Target, the gliding motility protein GldC from Bacteroidota: MSNETNNEIVKSSQIRFNVMLDKENLPVQIQWDADDADVDGLQESKAVILSLWDGLQQNALRIDLWTKDMNVEEMNLFMFQTLSTLGDTYERATNNPELAKEIREFAHHFGYKAEVFGPDHVH

Starting design, a 94-residue minibinder: SDDDDDDYWYIIVAFFLSKGGPEAIVLEADSRRERRAYVRAFRRRLRELKEEDPKAWMLLDIARIPKEGLTEEDRERLRRQAERFADELLEMFR

Predicted complex (target, then binder):
């Protein structure tokens, strides 16, 4: 293999979440920031879908949160955008355009069924 | 300038949907500052669209890629992938 380890750590970067809960332990506010974020300062979010791959156990740990004021219409749009961009991520990570296209085609199907396309956009 | 020290190249797909129809833009950025300027412009465009159509929305897909080892062939491949995604979105909403 390698004649020495190539795992030298030269910097670190954090992603941070604050989740504010009500008396029933339901999220009412989610805030986040990151050292490498697109914008400065603490950001508001209504929903987080997080998947963490444990390579040793070969399982995905899921952390999914959304605030109480996240409605179904917003969740449908969020899911559509998540599915669509996951297809892009998969293609970049694997160079597998055929399977990535299948993911995006399902995103299309979901978007149609969940009515994220709205009747005003058919004209 | 500090922009000369940016370690990343970015490829960005912005897609907007409103009653006026779909709109897609594919851009590249060679610095963190340039990427952030594009994102501010996209957020402004969405606000303008929402003035006429409160249901307007944006999909923003940003890939951040280390410049170290990144070849022109890699850039062309990734650009083509982003353009294909943008075209697929446009056709979906036409």
């Amino acid at each position: 293999m390698s004649n020495e380890t190539n795992n030298e750590i030269v910097k670190s970067s954090q992603i941070r979440f604050n989740v504010m809960l009500d008396k029933e332990n339901l999220p009412v506010q989610i805030q986040w920031d990151a050292d490498d974020a697109d914008v400065d300062g603490l950001q508001e979010s209504k929903a987080v879908i997080l998947s963490l791959w444990d390579g040793l156990q070969q399982n995905a740990l899921r952390i999914d949160l959304w605030t109480k004021d996240m409605n179904v219409e917003e969740m449908n749009l969020f899911m559509f955008q998540t599915l669509s961009t996951l297809g892009d991520t998969y293609e970049r990570a694997t160079n597998n355009p055929e399977l990535a296209k299948e993911i995006r085609e399902f995103a299309h199907h979901f978007g149609y069924k969940a009515e994220v396309f709205g009747p005003d956009h058919v004209h | 300038s500090d922009d000369d020290d940016d370690d990343y190249w970015y490829i960005i797909v912005a897609f907007f949907l409103s009653k006026g129809g779909p709109e897609a833009i594919v851009l590249e950025a060679d610095s963190r500052r340039e990427r952030r300027a594009y994102v501010r412009a996209f957020r402004r465009r969405l606000r303008e669209l929402k003035e006429e159509d409160p249901k307007a929305w944006m999909l923003l897909d940003i890939a951040r890629i280390p410049k170290e080892g990144l070849t022109e062939e890699d850039r062309e491949r990734l650009r083509r992938q982003a353009e294909r995604f943008a075209d697929e979105l446009l056709e979906m909403f036409r």

The site spans a helical face of the target, from Leu77 to His108, an acidic loop around Asp36 to Asp40, and the tail around Phe117. The binder lays strand 3 and helix 2 against the helical face, with helix 1 beside the loop. Every structure and binding effect here is computed, not measured. Each round edits the template, the best binder so far.

Round 1 combines L17Q, R64M, R77P and F93Q, and the interaction is predicted to be essentially unaffected. On strand 1, Gln17 gains a hydrogen bond to the backbone of target Phe117. Elsewhere the binder gives up Arg64's salt bridge to target Asp36, Arg77's hydrogen bond to Asn95 and Phe93's packing on Phe80. Gains and losses may cancel, and the template stays.

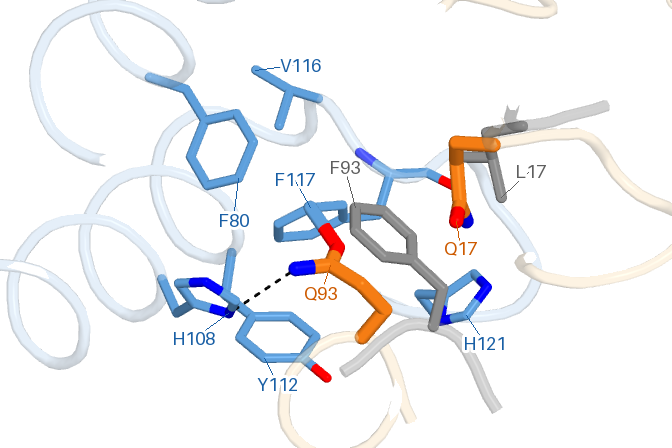
F93Q and L17Q near target Phe80, Phe117 and His121, with old side chains gray, new ones orange and target residues blue. In every panel, a dashed line is a polar contact in that particular model; the description keeps to bonds found in a majority of the models.

Round 2 tries L59A and I62M on strand 3, and the modelled interface is likely worse than the template's. Binder Leu59 rests on target Gln81 and Thr85, while Ile62 only grazes Asp38. The variant cannot be placed reliably, perhaps because alanine is too short to fill leucine's space. Neither edit is kept.

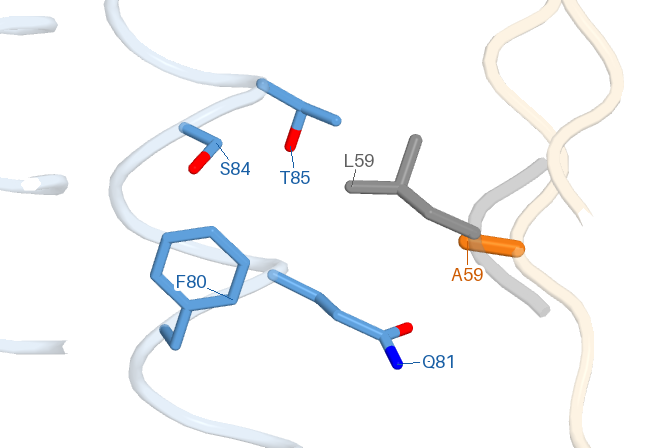
L59A beside target Phe80, Gln81, Ser84 and Thr85.

Round 3, L17N with F93W, is a probable improvement in the model. Binder residue 17 moves from target His121 to Phe117. At the end of helix 2, Trp93 leaves target Phe80 but covers Phe117 and His121, and binder Phe15 and Trp57 also reach Phe117. Gathering aromatic rings around this part of the tail plausibly buries more nonpolar surface. The pair enters the template.

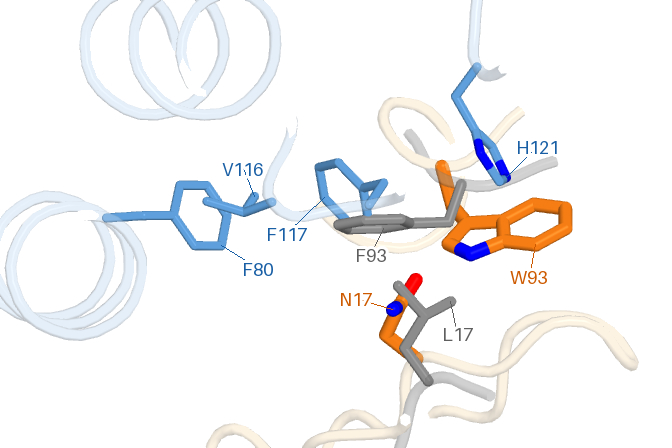
F93W and L17N near target Phe80, Val116, Phe117 and His121.

Round 4 makes W57Y and L59F, and predicted binding is weaker. Binder Trp57 spans target Leu77, Phe80, Val116 and Phe117 and hydrogen-bonds to the Val116 backbone. The variant has no dependable pose. Tyrosine may not reproduce the indole's reach, or a rigid ring at 59 may crowd target Gln81 and Thr85. Both edits are dropped.

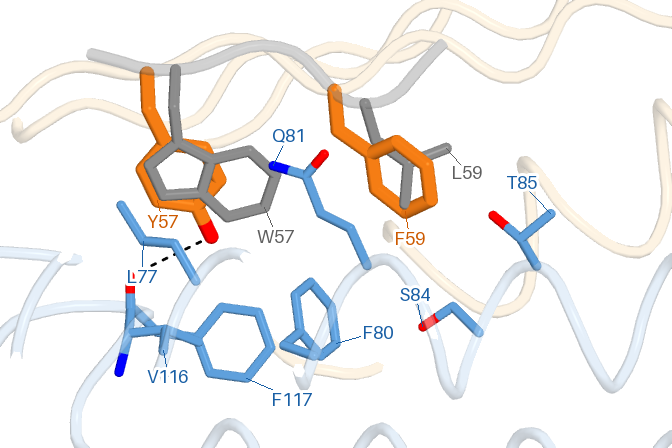
W57Y and L59F among target Leu77, Phe80, Gln81, Thr85 and Phe117.

Round 5 introduces D61E and E88W, and the interaction is expected to suffer. Binder Glu61 reaches target Arg92 for a salt bridge but stays close to the like-charged Asp88. On helix 2, Trp88 lies against target Ser84, Arg104 and His108, giving up the salt bridge to Arg104. That charge pair may be worth more than the added bulk. The template is unchanged.

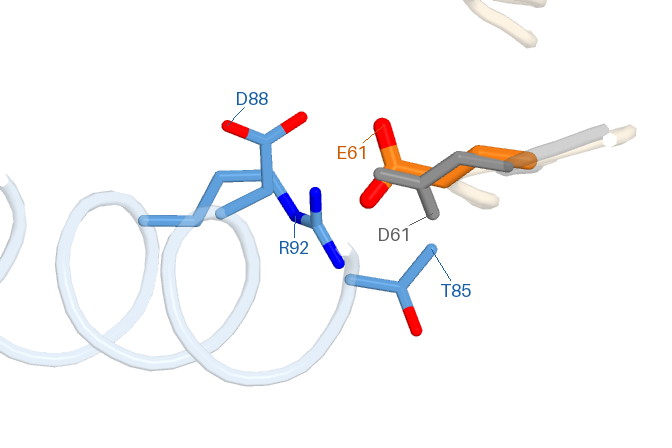
D61E beside target Thr85, Asp88 and Arg92.

Round 6 brings R32K, R35N, L59M and L89H, and the computed interface is likely better than the template's. On helix 1, Lys32 forms a salt bridge with target Asp36, and Asn35 holds Asp38 by a hydrogen bond in place of a salt bridge. Flexible Met59 adds target Ser84 to leucine's contacts. On helix 2, where Leu89 was only in passing contact, His89 hydrogen-bonds to target Asp88. The gain could come from any of these, and all four carry forward.

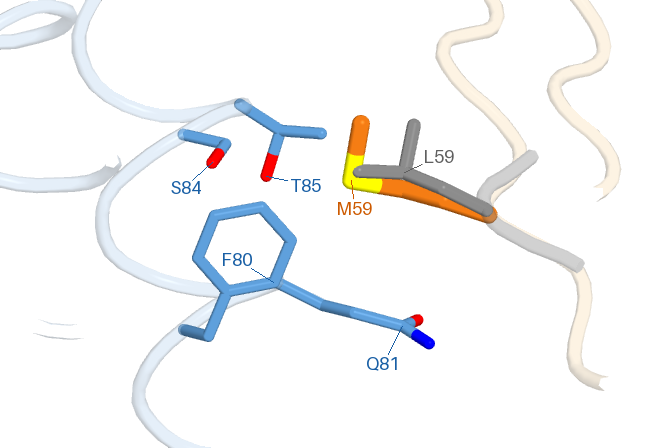
L59M against target Phe80, Gln81, Ser84 and Thr85.

Round 7, with K55P, D61R, R64H and M92D, is a probable severe impairment in the model. No convincing complex emerges. In the template, binder Asp61 pairs with target Arg92, Arg64 pairs with Asp36, and Met92 lies along Lys101, Arg104, Glu105 and His108. Arginine at 61 could repel target Arg92, aspartate at 92 would shed nonpolar contact, and proline could strain the loop at 55. None is kept.

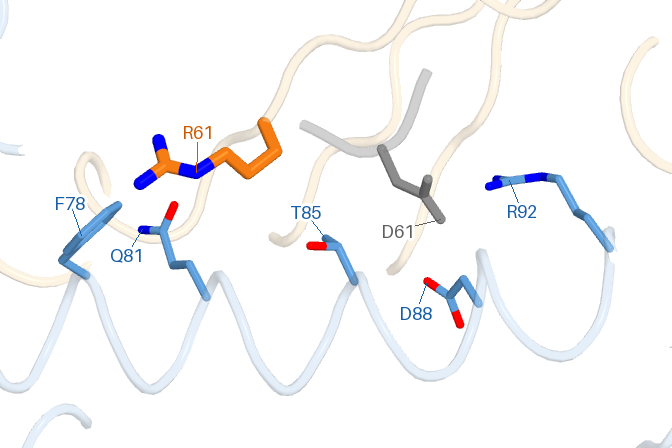
D61R, with the variant laid onto the earlier design's pose, near target Thr85, Asp88 and Arg92.

Round 8 makes N17P, K19G, N35L and M92L, and predicted binding is much weaker. The model finds no trustworthy placement. Leu35 cannot keep asparagine's hydrogen bond to target Asp38, and branched Leu92 may not follow methionine's path along the target helix. Binder residues 17 and 19 have little contact to lose, though proline and glycine could unsettle strand 1 and its loop. The set is discarded.

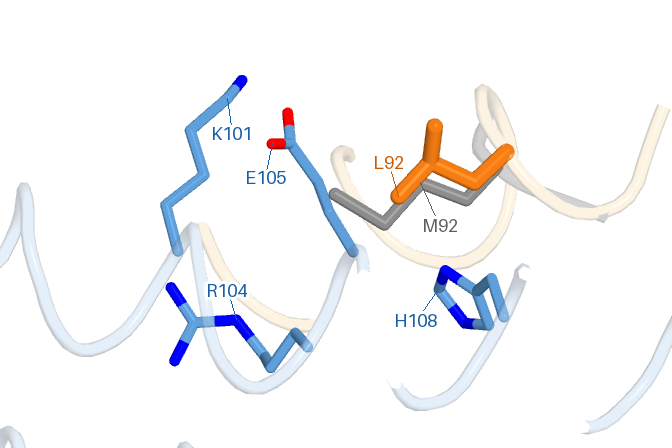
M92L beside target Lys101, Arg104, Glu105 and His108.

Round 9 combines R36S, M59R, R64S and Q81N, and the interaction is predicted to suffer badly. The binder's position becomes uncertain. The serines remove the side chains that pair with target Asp40 and Asp36, while Arg59 puts a charge where methionine packs on uncharged residues. Either could explain the drop, whereas binder Gln81 has little contact to lose. The template stands.

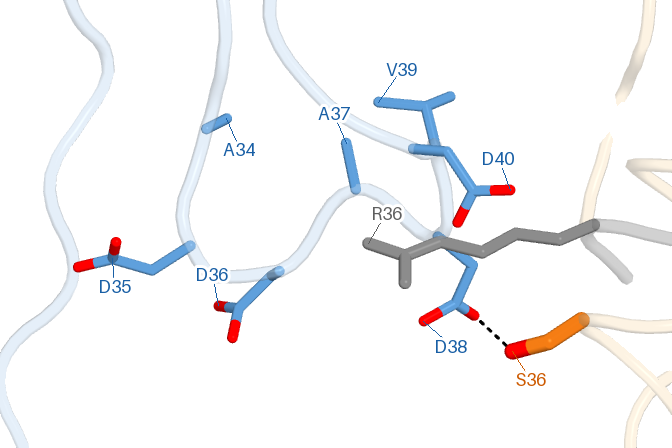
R36S at the target loop from Ala34 to Asp40.

Round 10 tries R64H, L78N, Q81I and E88D, and the modelled interface is likely better than the template's. Binder His64 trades the salt bridge with target Asp36 for a hydrogen bond to Asp38. On helix 2, Asn78 gains a hydrogen bond to target Arg92, and Ile81 settles against Asp88, Glu91 and Arg92, whose side-chain carbons offer a surface for nonpolar packing. The shorter binder Asp88 keeps the bridge to target Arg104. All four are adopted, which suggests R64H alone does not account for round 7.

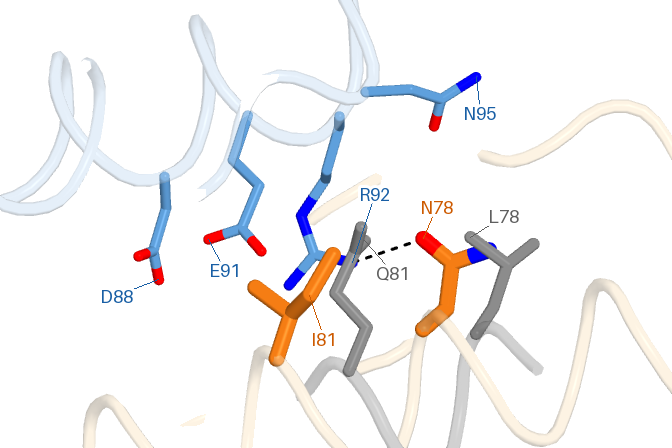
Q81I and L78N near target Asp88, Glu91, Arg92 and Asn95.

Round 11, I81N with H89T, is a probable impairment by prediction. Binder Ile81's packing disappears, as do His89's packing on target Phe80 and His108 and its hydrogen bonds to Ser84 and His108. Neither replacement holds a lasting contact, so asparagine seems a poor substitute for a nonpolar group and threonine too short. Both are rejected.

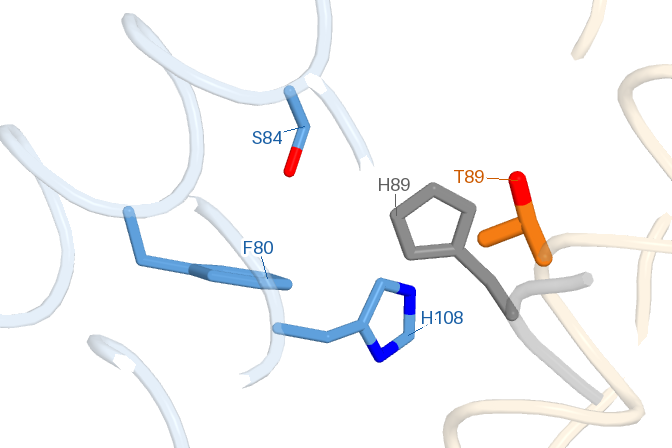
H89T near target Phe80, Ser84 and His108.

Round 12 makes I11V, M58T, N78L and W93F, and computed binding is far weaker. No reliable pose results. Leu78 cannot make asparagine's side-chain hydrogen bond to target Arg92, and Phe93 offers less surface to Phe117 and His121. Both restore starting residues, however, so the other edits may matter too: binder Met58 bonds through its backbone to target Gln81, and Ile11 may support the fold. Nothing carries forward.

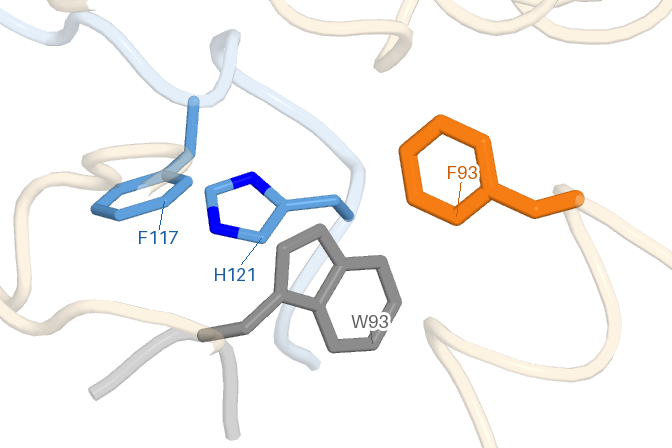
W93F, with the variant laid onto the earlier design's pose, beside target Phe117 and His121.

Round 13 pairs M59E with A82I, and the interaction is expected to suffer greatly. The model cannot settle on a complex. Glutamate would bury a charge where binder Met59 meets target Phe80, Gln81 and Thr85, echoing the arginine of round 9. Binder Ala82 only brushes target Arg92, but isoleucine there could crowd helix 2. The template is retained.

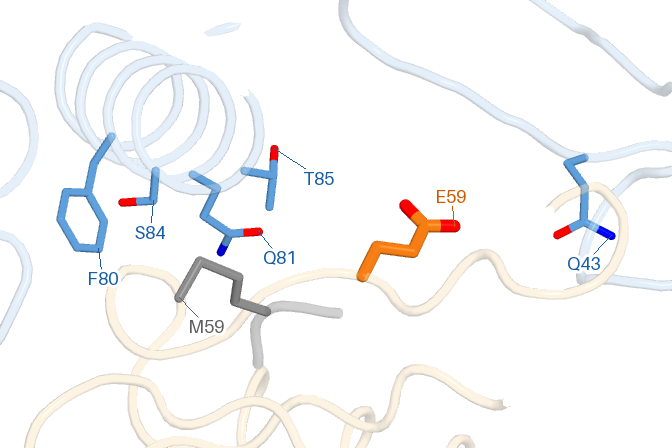
M59E, with the variant laid onto the earlier design's pose, near target Phe80, Gln81, Ser84 and Thr85.

Round 14 tries I11V and F85L, and the predicted interface is likely far worse than the template's. Binder Phe85 lies across target Ser84, Thr85 and Asp88. Leu85 keeps Asp88 and touches Arg104 but loses the other two, suggesting that a broad ring suits this flat stretch of helix. Val11 makes no stable target contact, so any effect of it is probably indirect. Both are dropped.

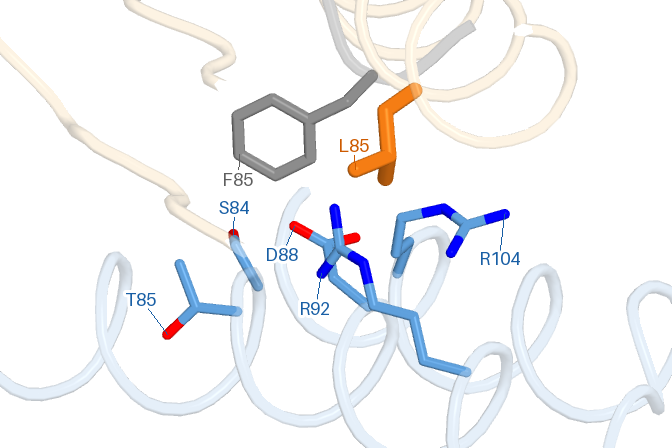
F85L near target Ser84, Thr85, Asp88 and Arg104.

Round 15, with L60Y, A82E, F85N and M92Q, is a probable large impairment in the model. The variant finds no credible placement. Polar amides replace binder Phe85 and Met92, the latter now packing on target Phe80, His108, Tyr112 and Phe117, so lost hydrophobic contact is a plausible cause. Binder residues 60 and 82 hardly meet the target, and their share is unclear. None is adopted.

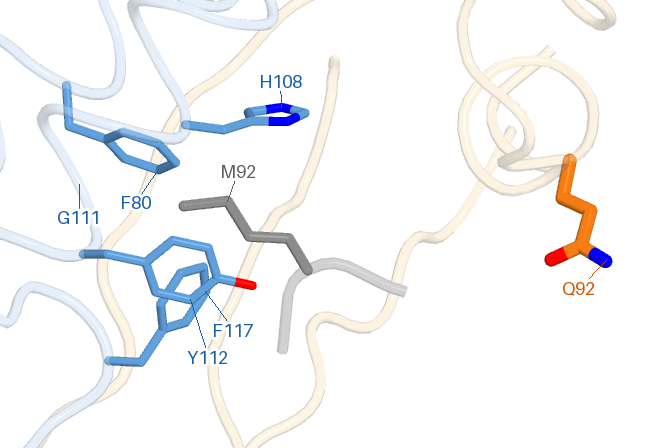
M92Q, with the variant laid onto the earlier design's pose, near target Phe80, His108, Tyr112 and Phe117.

Round 16 makes I11L and R36K, and predicted binding is stronger. Binder Lys36 keeps the salt bridge to target Asp40 but loses arginine's hydrogen bonds to the loop backbone, and Leu11, like isoleucine, only skims target Arg92. These contacts do not explain the gain. A shift along helix 2 may contribute, since binder Asp88 now also pairs with target Lys101 and Phe85 reaches Arg104. Both edits are kept.

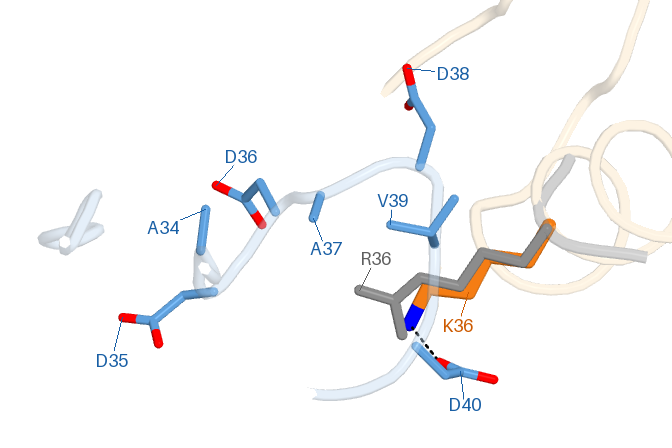
R36K at the target loop from Ala34 to Asp40.

The round 16 design is the best overall, predicted to bind far better than the start, with a confidently modelled interface. It carries I11L, L17N, R32K, R35N, R36K, L59M, R64H, L78N, Q81I, E88D, L89H and F93W.

Final design: SDDDDDDYWYLIVAFFNSKGGPEAIVLEADSKRENKAYVRAFRRRLRELKEEDPKAWMMLDIAHIPKEGLTEEDRERNRRIAERFADDHLEMWR

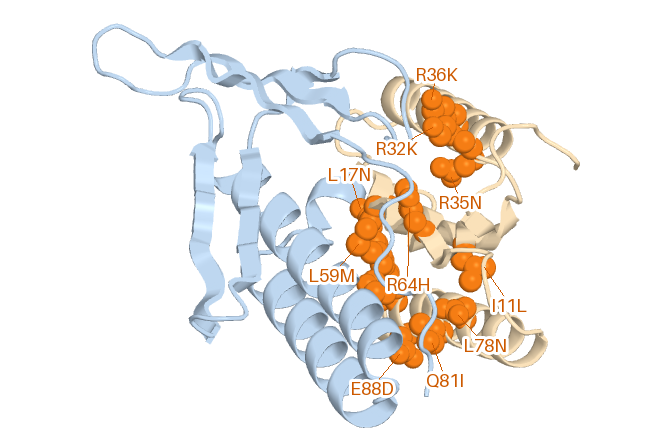
The final complex, with the target pale blue, the binder pale orange and side chains that differ from the start as orange spheres.

The predictions favor a nonpolar center with polar edges, although every edit is tested in company and single positions remain inferences. At the center, binder Trp57 and Trp93 cover target Phe117, with Trp57 also reaching Leu77 and Phe80. Flexible, uncharged methionines suit binder positions 59 and 92, a broad ring suits 85, and isoleucine at 81 packs on target Glu91 and Arg92.

At the edges, the target's acidic loop favors binder lysines at 32 and 36 and hydrogen-bond donors at 35 and 64. An acid at binder position 88 answers target Lys101 and Arg104, while Asn78 and His89 bond to target Arg92 and His108. The changes to avoid in the binder are those seen only in variants predicted to be weaker, notably a charge, alanine or phenylalanine at 59, valine at 11, asparagine at 81, smaller side chains at 57 or 85, tryptophan at 88, and aspartate, leucine or glutamine at 92.